# Reading a minibinder interface, side chain by side chain

The target is listed as N-acetylgalactosamine 6-sulfate sulfatase protein, and the sequence used may be a single domain.

Target sequence: MAKISFIGADGSVSEFEAQKGDSVMEVATRNGVPGIEADCGGSCSCATCHVYVDEAFRELVGPPNVNEEQMLEFADDVRPESRLSCQIKVTDELDGLKVTPA

Starting minibinder, 91 residues: SRQRRKMEEVARDIRSPKMRRALMRLRRRFAELLRERGPPEDILRVMRTFMRSFSSPEIQRRIMLVIRFQMEEAGVPPTEEIREYMAEFIQ

A model of the two together, with the target as the first chain:
């Protein structure tokens, strides 16, 4: 069990409990988080699940793999902290993770 | 261009604006890769990215048809592996 926080464009914070094995995208879509869309079906990387990972968790979340990097090339406003939320699997070590929908 | 317009027709049936923009960026990257005569493994990698980004089989098929047109227009013949991959999505 881990708590994942989503930072809204207005600075609001929405925190939800997540189960081990969930993706961050699944947590977001299940809870109606604005700015993260479910169109990619969960098994593929898509630009619509693009998030910025909080600095404190970047090392723990780790870098995108090659396929994710290629997909991120097609996202809006890519930054060094960009990840596709469908590729971030929830673990107990990610408790307190903060992401901002891109 | 004709391939851009063909992909725009597919994009009109995609409800998400972010997904429509992603599709058109993928189209642009693919066109650039073909113009540069990029290696077949990179061509296939971008094609796989298209298919991974869209889960609807109908949308996937329509995208692959435009991709095939892009390769024909650019004069880039597909390798056997690329042809086999295309066949997974086109009748």
């Amino acid at each position: 069990m881990a708590k994942i926080s989503f930072i809204g464009a207005d600075g609001s914070v929405s925190e939800f409990e997540a189960q081990k094995g969930d993706s961050v995208m699944e947590v977001a879509t299940r809870n109606g988080v604005p700015g993260i869309e479910a169109d990619c079906g969960g098994s593929c990387s898509c630009a619509t699940c693009h998030v910025y990972v909080d600095e404190a968790f970047r090392e723990l979340v780790g870098p995108p793999n090659v396929n994710e990097e290629q997909m991120l090339e097609f996202a809006d406003d890519v930054r060094p902290e960009s990840r596709l939320s469908c590729q971030i699997k929830v673990t107990d070590e990610l408790d307190g993770l903060k992401v901002t929908p891109a | 261009s004709r391939q851009r317009r063909k992909m725009e027709e597919v994009a009109r049936d995609i409800r998400s604006p972010k997904m429509r923009r992603a599709l058109m960026r993928l189209r642009r990257r693919f066109a650039e890769l073909l113009r540069e005569r990029g290696p077949p493994e990179d061509i296939l990698r971008v094609m796989r990215t298209f298919m991974r980004s869209f889960s609807s089989p109908e949308i996937q098929r329509r995208i692959m048809l435009v991709i095939r047109f892009q390769m024909e227009e650019a004069g880039v013949p597909p390798t056997e592996e690329i042809r086999e991959y295309m066949a997974e999505f086109i009748q």

The site has a helical stretch carrying the target's Asn67, Gln70, Met71, Glu73 and Phe74, flanked by loops that supply Glu37, Cys46, Thr48 and Asp76. It mixes acidic and hydrophobic side chains, and the binder approaches it with helices 2 and 3.

Every structure and change in binding described here is a computed prediction, not a measurement. Each step mutates the baseline, the best design so far, and is compared with it.

## The helices facing the target's Phe74

Step 1 is L26A/D42E/F50M, and the predicted verdict is improved binding. In binder helix 2, Ala26 rests against the target's Phe74, as the larger leucine did. Positions 42 and 50, in helix 3, make no lasting target contact before or after. The smaller residue may give the ring more room, but no single mutation can take the credit. All three enter the baseline.

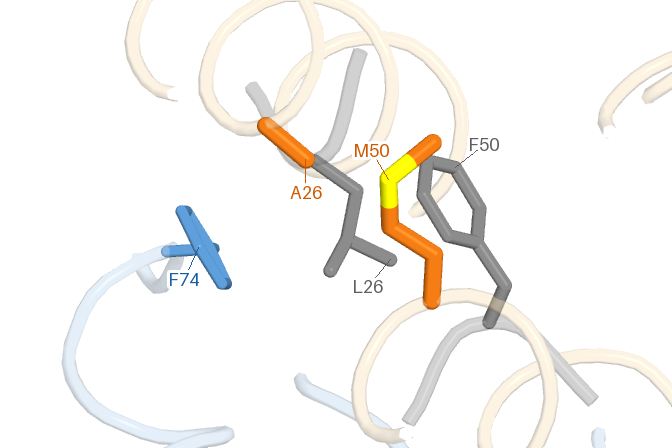
L26A and F50M near the target's Phe74, with old side chains in gray, new ones in orange and target residues in blue. Here and below, any dashes link polar atoms that lie close in one sampled model; a bond that most other predictions lack is treated as absent in the text.

In step 2, the helix 3 variant V46M is expected to bind about as well as the baseline. Valine grazes the target's Phe74, and methionine grazes both Phe74 and Glu73. Nearby, the binder's Met50 gains packing against that ring while its Arg29 loses it, so such shifts may cancel out. Val46 stays.

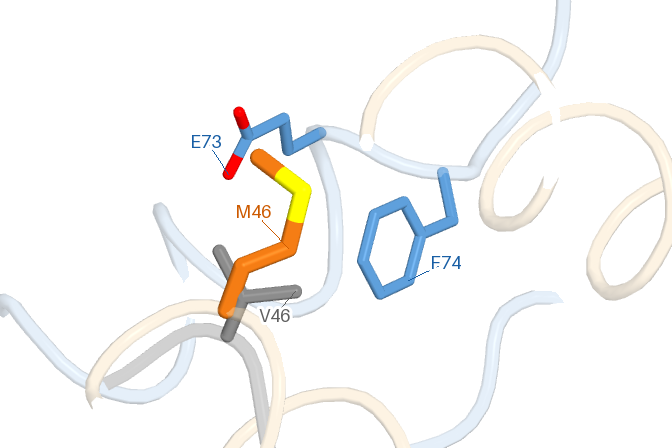
V46M beside the target's Glu73 and Phe74.

## Helix 2 and the target's loops

Step 3 tries R21E, which our computational screen predicts will weaken binding sharply. The binder's Arg21 lies against the target's Asp76 and forms a salt bridge with it. With glutamate there, no reliable complex emerges, probably because an attraction has become a repulsion between two acids. The mutation is dropped.

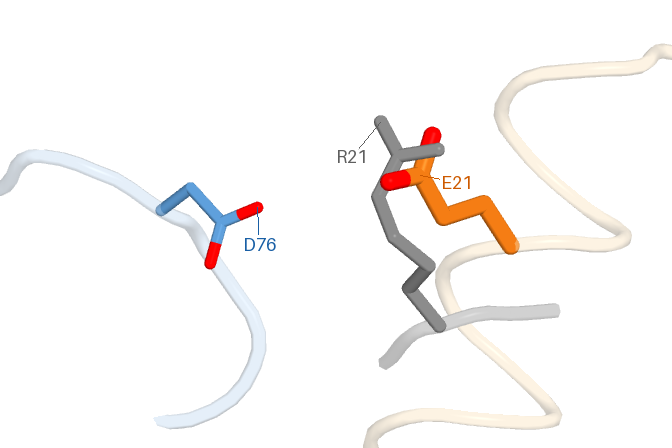
R21E opposite the target's Asp76.

Step 4 gives the mutant R25K/V46K/S55E, with predicted binding diminished. The binder's Arg25 packs against the target's Phe74 and Asp76, hydrogen bonds to the Phe74 backbone and forms a salt bridge with Asp76. Lysine keeps the ring contact and bonds to the target's Ala75 backbone instead, but lets go of Asp76.

The binder's new Lys46 pairs with the target's Glu73 while its Arg29 loses that pairing, and its loop residue Glu55 only brushes the target. Losing Asp76 is a plausible cause, though the mutations are not separated. None is kept.

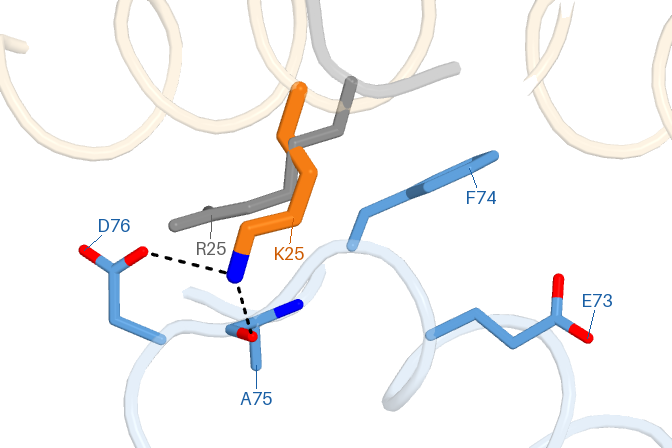
R25K among the target's Glu73, Phe74, Ala75 and Asp76.

Step 5 is R25Y, which, per the model, probably impairs recognition of the target severely. The binder can no longer be placed with confidence. Tyrosine could pack against a ring, but it has no positive charge for the target's Asp76, suggesting that packing alone is not enough here. Arg25 stays.

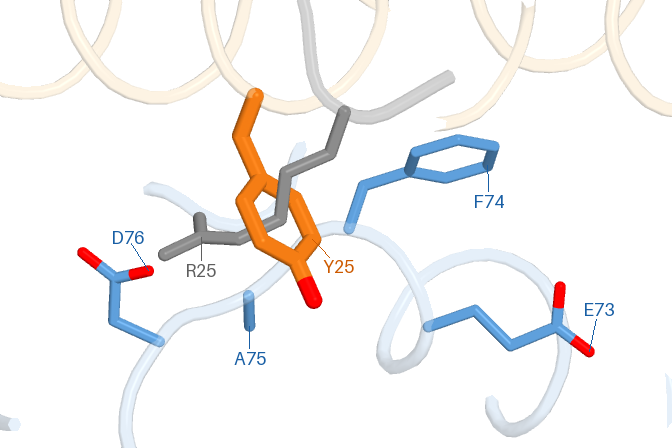
R25Y with the target's Glu73, Phe74, Ala75 and Asp76.

In step 6, the computed effect of K18R on binding is roughly neutral. The binder's Lys18, early in helix 2, hydrogen bonds to the target's backbone at Gly35 and Ala102 and leans on its Thr48. Arginine keeps only the Ala102 bond, so the other contacts seem dispensable, at least while a long, positive side chain remains. The baseline keeps lysine.

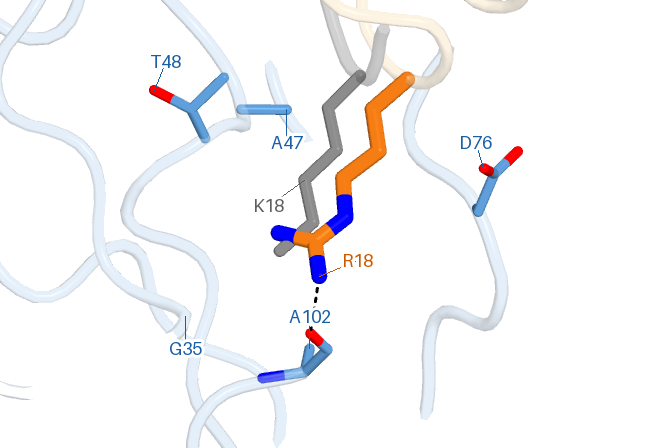
K18R near the target's Gly35, Thr48 and Ala102.

Step 7 combines K18A/R25P/R29Y, and the predicted verdict is greatly reduced binding. No dependable bound structure results. The mutations remove the binder side chains that bond to the target's backbone and form salt bridges with its Asp76 and Glu73. Proline may also distort helix 2. The blame cannot be divided, and the set is discarded.

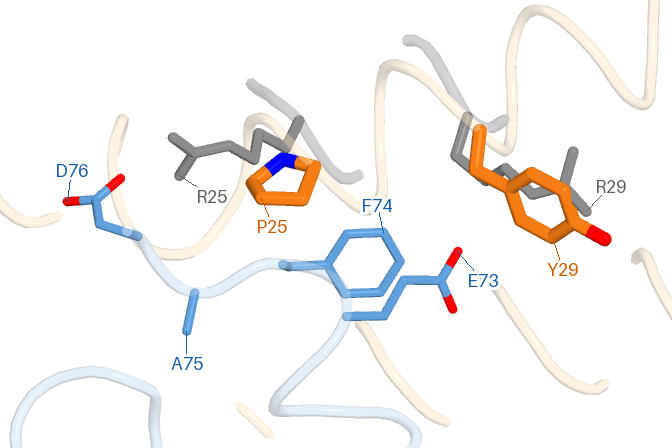
R25P and R29Y, laid onto the earlier design's pose, by the target's Glu73, Phe74 and Asp76.

## Helix 3 and the surface around the target's Met71

In step 8, the R52M variant is expected to be a far weaker binder than the baseline. The binder's Arg52 sits against the target's Cys44, whereas the methionine version finds no convincing placement. Methionine retains much of the length but loses the charge and hydrogen bond donors. That may matter, although the packing contact alone does not explain so large a loss. Arg52 stays.

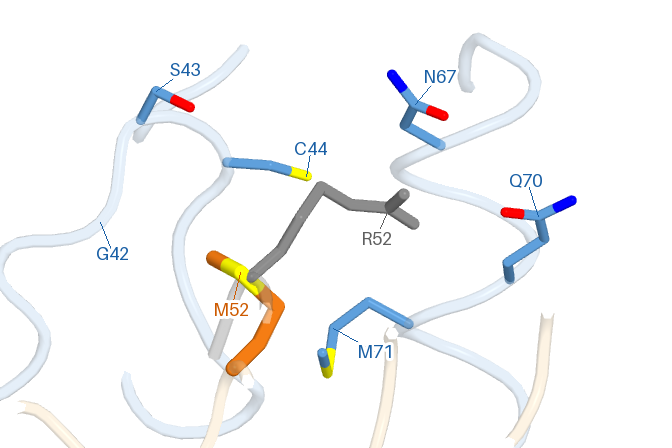
R52M, laid onto the earlier design's pose, near the target's Cys44, Asn67 and Gln70.

For step 9, our screen predicts that T49F weakens binding. Both side chains pack against the target's Met71 and Phe74, and the binder's Arg52 even gains a contact with the target's Ser45. The contacts offer no clear explanation, though the ring may be too bulky for a spot that threonine fits. The baseline is unchanged.

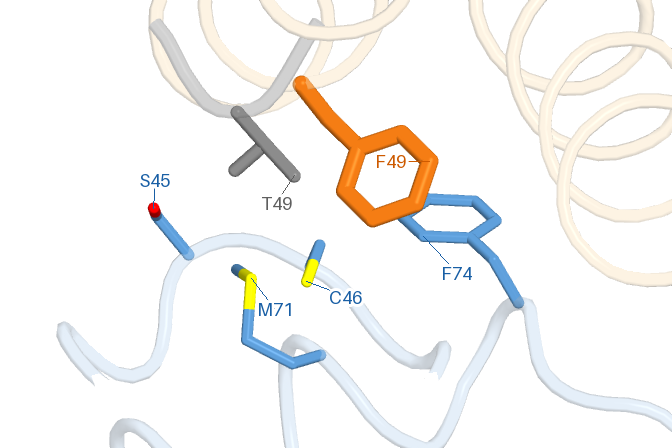
T49F by the target's Met71 and Phe74, with the old binder laid onto the new pose.

Step 10 makes the mutant T49K, with modelled binding greatly diminished. Threonine's packing against the target's Met71 and Phe74 gives way to an uncertain complex. A long, charged side chain is probably costly against these hydrophobic residues. Together with the phenylalanine result, this suggests a preference for something compact, and Thr49 stays.

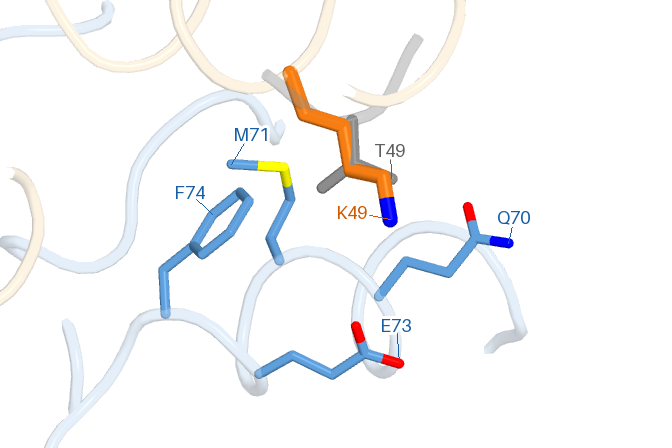
T49K among the target's Gln70, Met71, Glu73 and Phe74.

## The acidic edge at the target's Glu73 and Asp76

Step 11 is R21P/R29T/V46A, and per the model it probably does severe harm to recognition. The binder gives up the arginines that pair with the target's Asp76 and Glu73, shortens a side chain that skims Phe74, and takes a proline into helix 2. Any of these could contribute to the lack of a trustworthy complex. None carries forward.

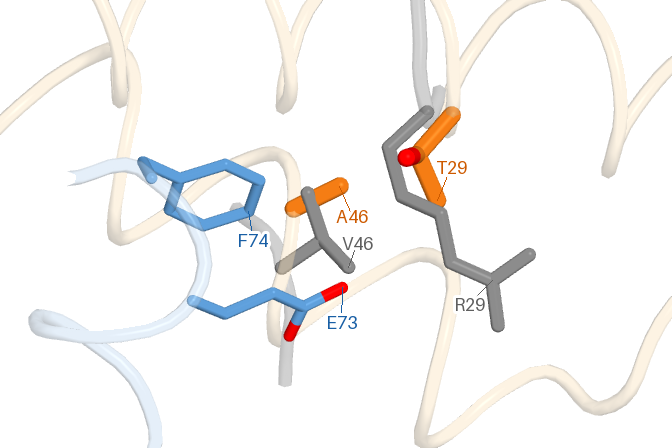
R29T and V46A, laid onto the earlier design's pose, beside the target's Glu73 and Phe74.

In step 12, the predicted effect of R21K on binding is negative. Lysine keeps the charge but hardly reaches the target's Asp76, and the salt bridge disappears. The binder's Arg25 also loses its hydrogen bond to the target's Phe74 backbone, and its Arg29 loses the bridge to the target's Glu73. Position 21 apparently needs arginine's reach and broad guanidinium group as well as its charge, so Arg21 stays.

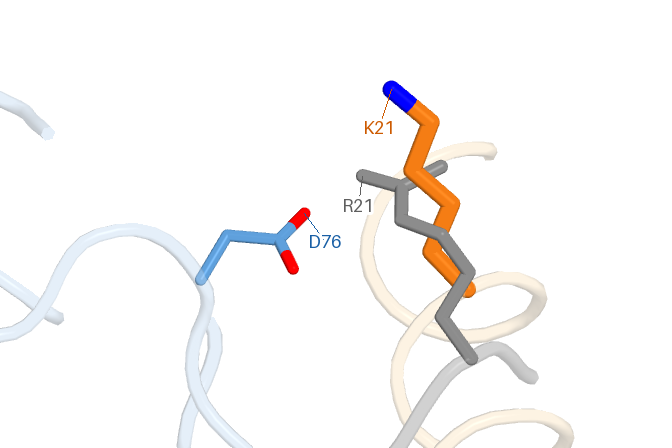
R21K facing the target's Asp76.

## The patch between the target's Cys46 and Met71

Step 13 is S53A, and the modelled verdict is improved binding. In binder helix 3, serine only skims the target's Cys40, Cys46 and Met71, while alanine settles against Met71. The binder's Met19 also gains contact with the target's Ala47. Removing a hydroxyl probably suits this nonpolar patch, and alanine favors a helix. S53A joins the baseline.

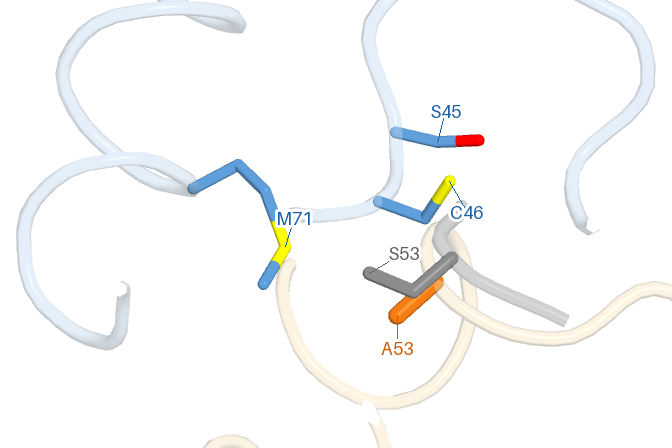
S53A near the target's Ser45, Cys46 and Met71.

In step 14, the variant S16E/K18H/M19I is expected to bind far more weakly than the new baseline. Beforehand, the binder's loop residue Ser16 hydrogen bonds to the target's Glu37, its Lys18 bonds to the target's backbone, and its Met19 covers the target's Cys46, Ala47 and Thr48. Afterward, no credible placement remains. Glutamate may repel Glu37, histidine may fall short, or branched isoleucine may fit poorly. All three are dropped.

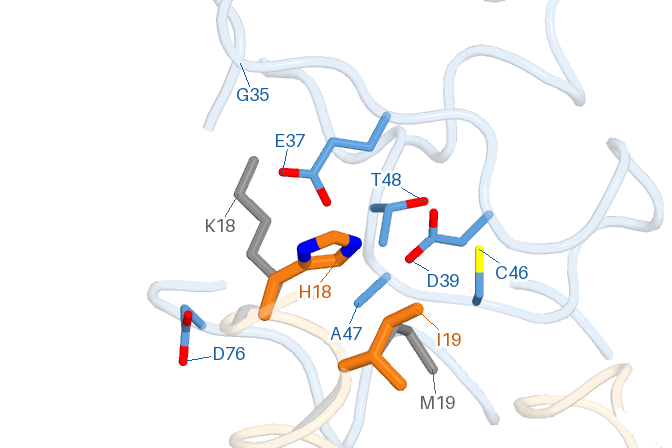
K18H and M19I, laid onto the earlier design's pose, near the target's Gly35, Cys46, Ala47 and Thr48.

Step 15 tries R25M/R52T/A53S, which the screen predicts will weaken binding drastically. The bound arrangement becomes unreliable. Methionine cannot replace the salt bridge from the binder's Arg25 to the target's Asp76. Threonine lacks the reach of the binder's Arg52, which now touches the target's Asn67 and hydrogen bonds to its Gln70. A53S reverses step 13. Each could contribute, and the baseline stands.

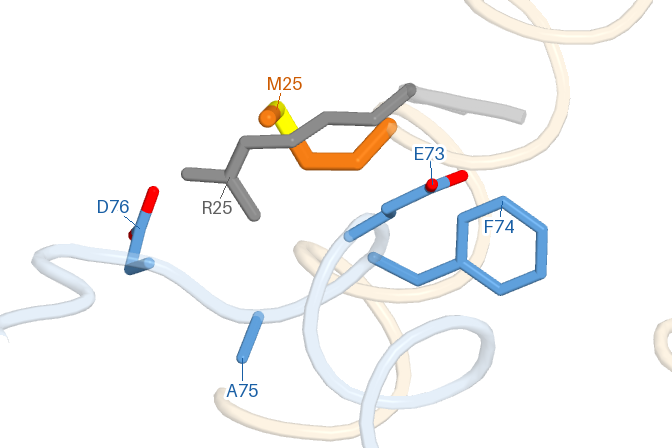
R25M beside the target's Glu73, Phe74, Ala75 and Asp76.

## Helix 4, away from the contact surface

In step 16, the computed effect of I67F on binding is positive. Neither isoleucine nor phenylalanine holds a steady target contact from this position in binder helix 4, so contacts do not explain the gain. The ring might improve the binder's own packing. The mutation is kept.

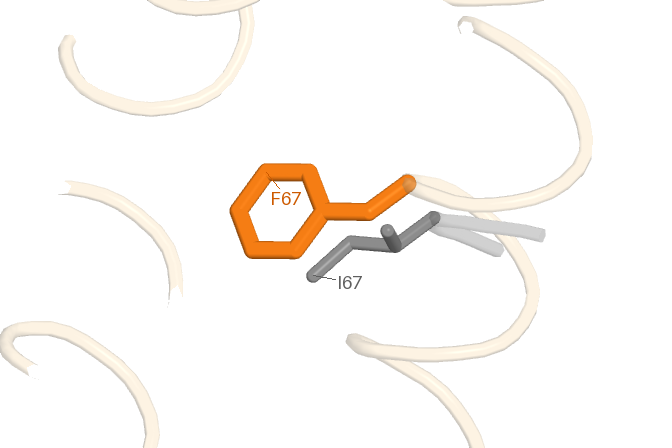
I67F in the binder, with no target residue close enough to be drawn.

## What this target wants from a binder

The best design overall carries L26A/D42E/F50M/S53A/I67F. It is predicted to bind far better than the start, with a confidently modelled interface.

Final sequence: SRQRRKMEEVARDIRSPKMRRALMRARRRFAELLRERGPPEEILRVMRTMMRAFSSPEIQRRIMLVFRFQMEEAGVPPTEEIREYMAEFIQ

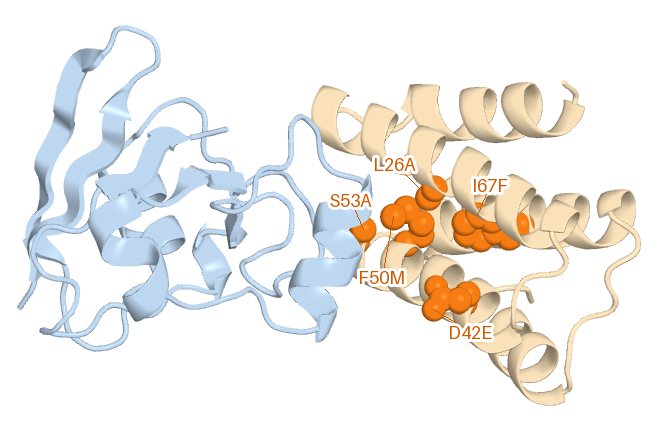
The whole final complex, with the target in pale blue, the binder in pale orange and side chains that differ from the start as orange spheres.

The predictions favor compact or flexible, uncharged side chains over the target's hydrophobic center. The binder's Ala22, Ala26, Val46, Thr49 and Met50 surround the target's Phe74, while its Thr49, Met50 and Ala53 meet the target's Met71. The binder's Met19 covers the target loop from Cys46 to Thr48. Position 49 does best with threonine among the residues tried, position 53 prefers alanine to serine, and position 46 tolerates methionine.

Around that center, they favor arginines. The binder's Arg21 and Arg25 pair with the target's Asp76, its Arg29 and Arg45 pair with the target's Glu73, and its Arg52 hydrogen bonds to the target's Gln70. Single mutations support arginine at 21, 25 and 52, while position 18 reaches the target's backbone with either lysine or arginine.

The predictions argue against an acid or even lysine at binder position 21, tyrosine at 25, methionine at 52, and bulk or positive charge at 49. Prolines in helix 2 also look risky, though they appear only alongside other mutations.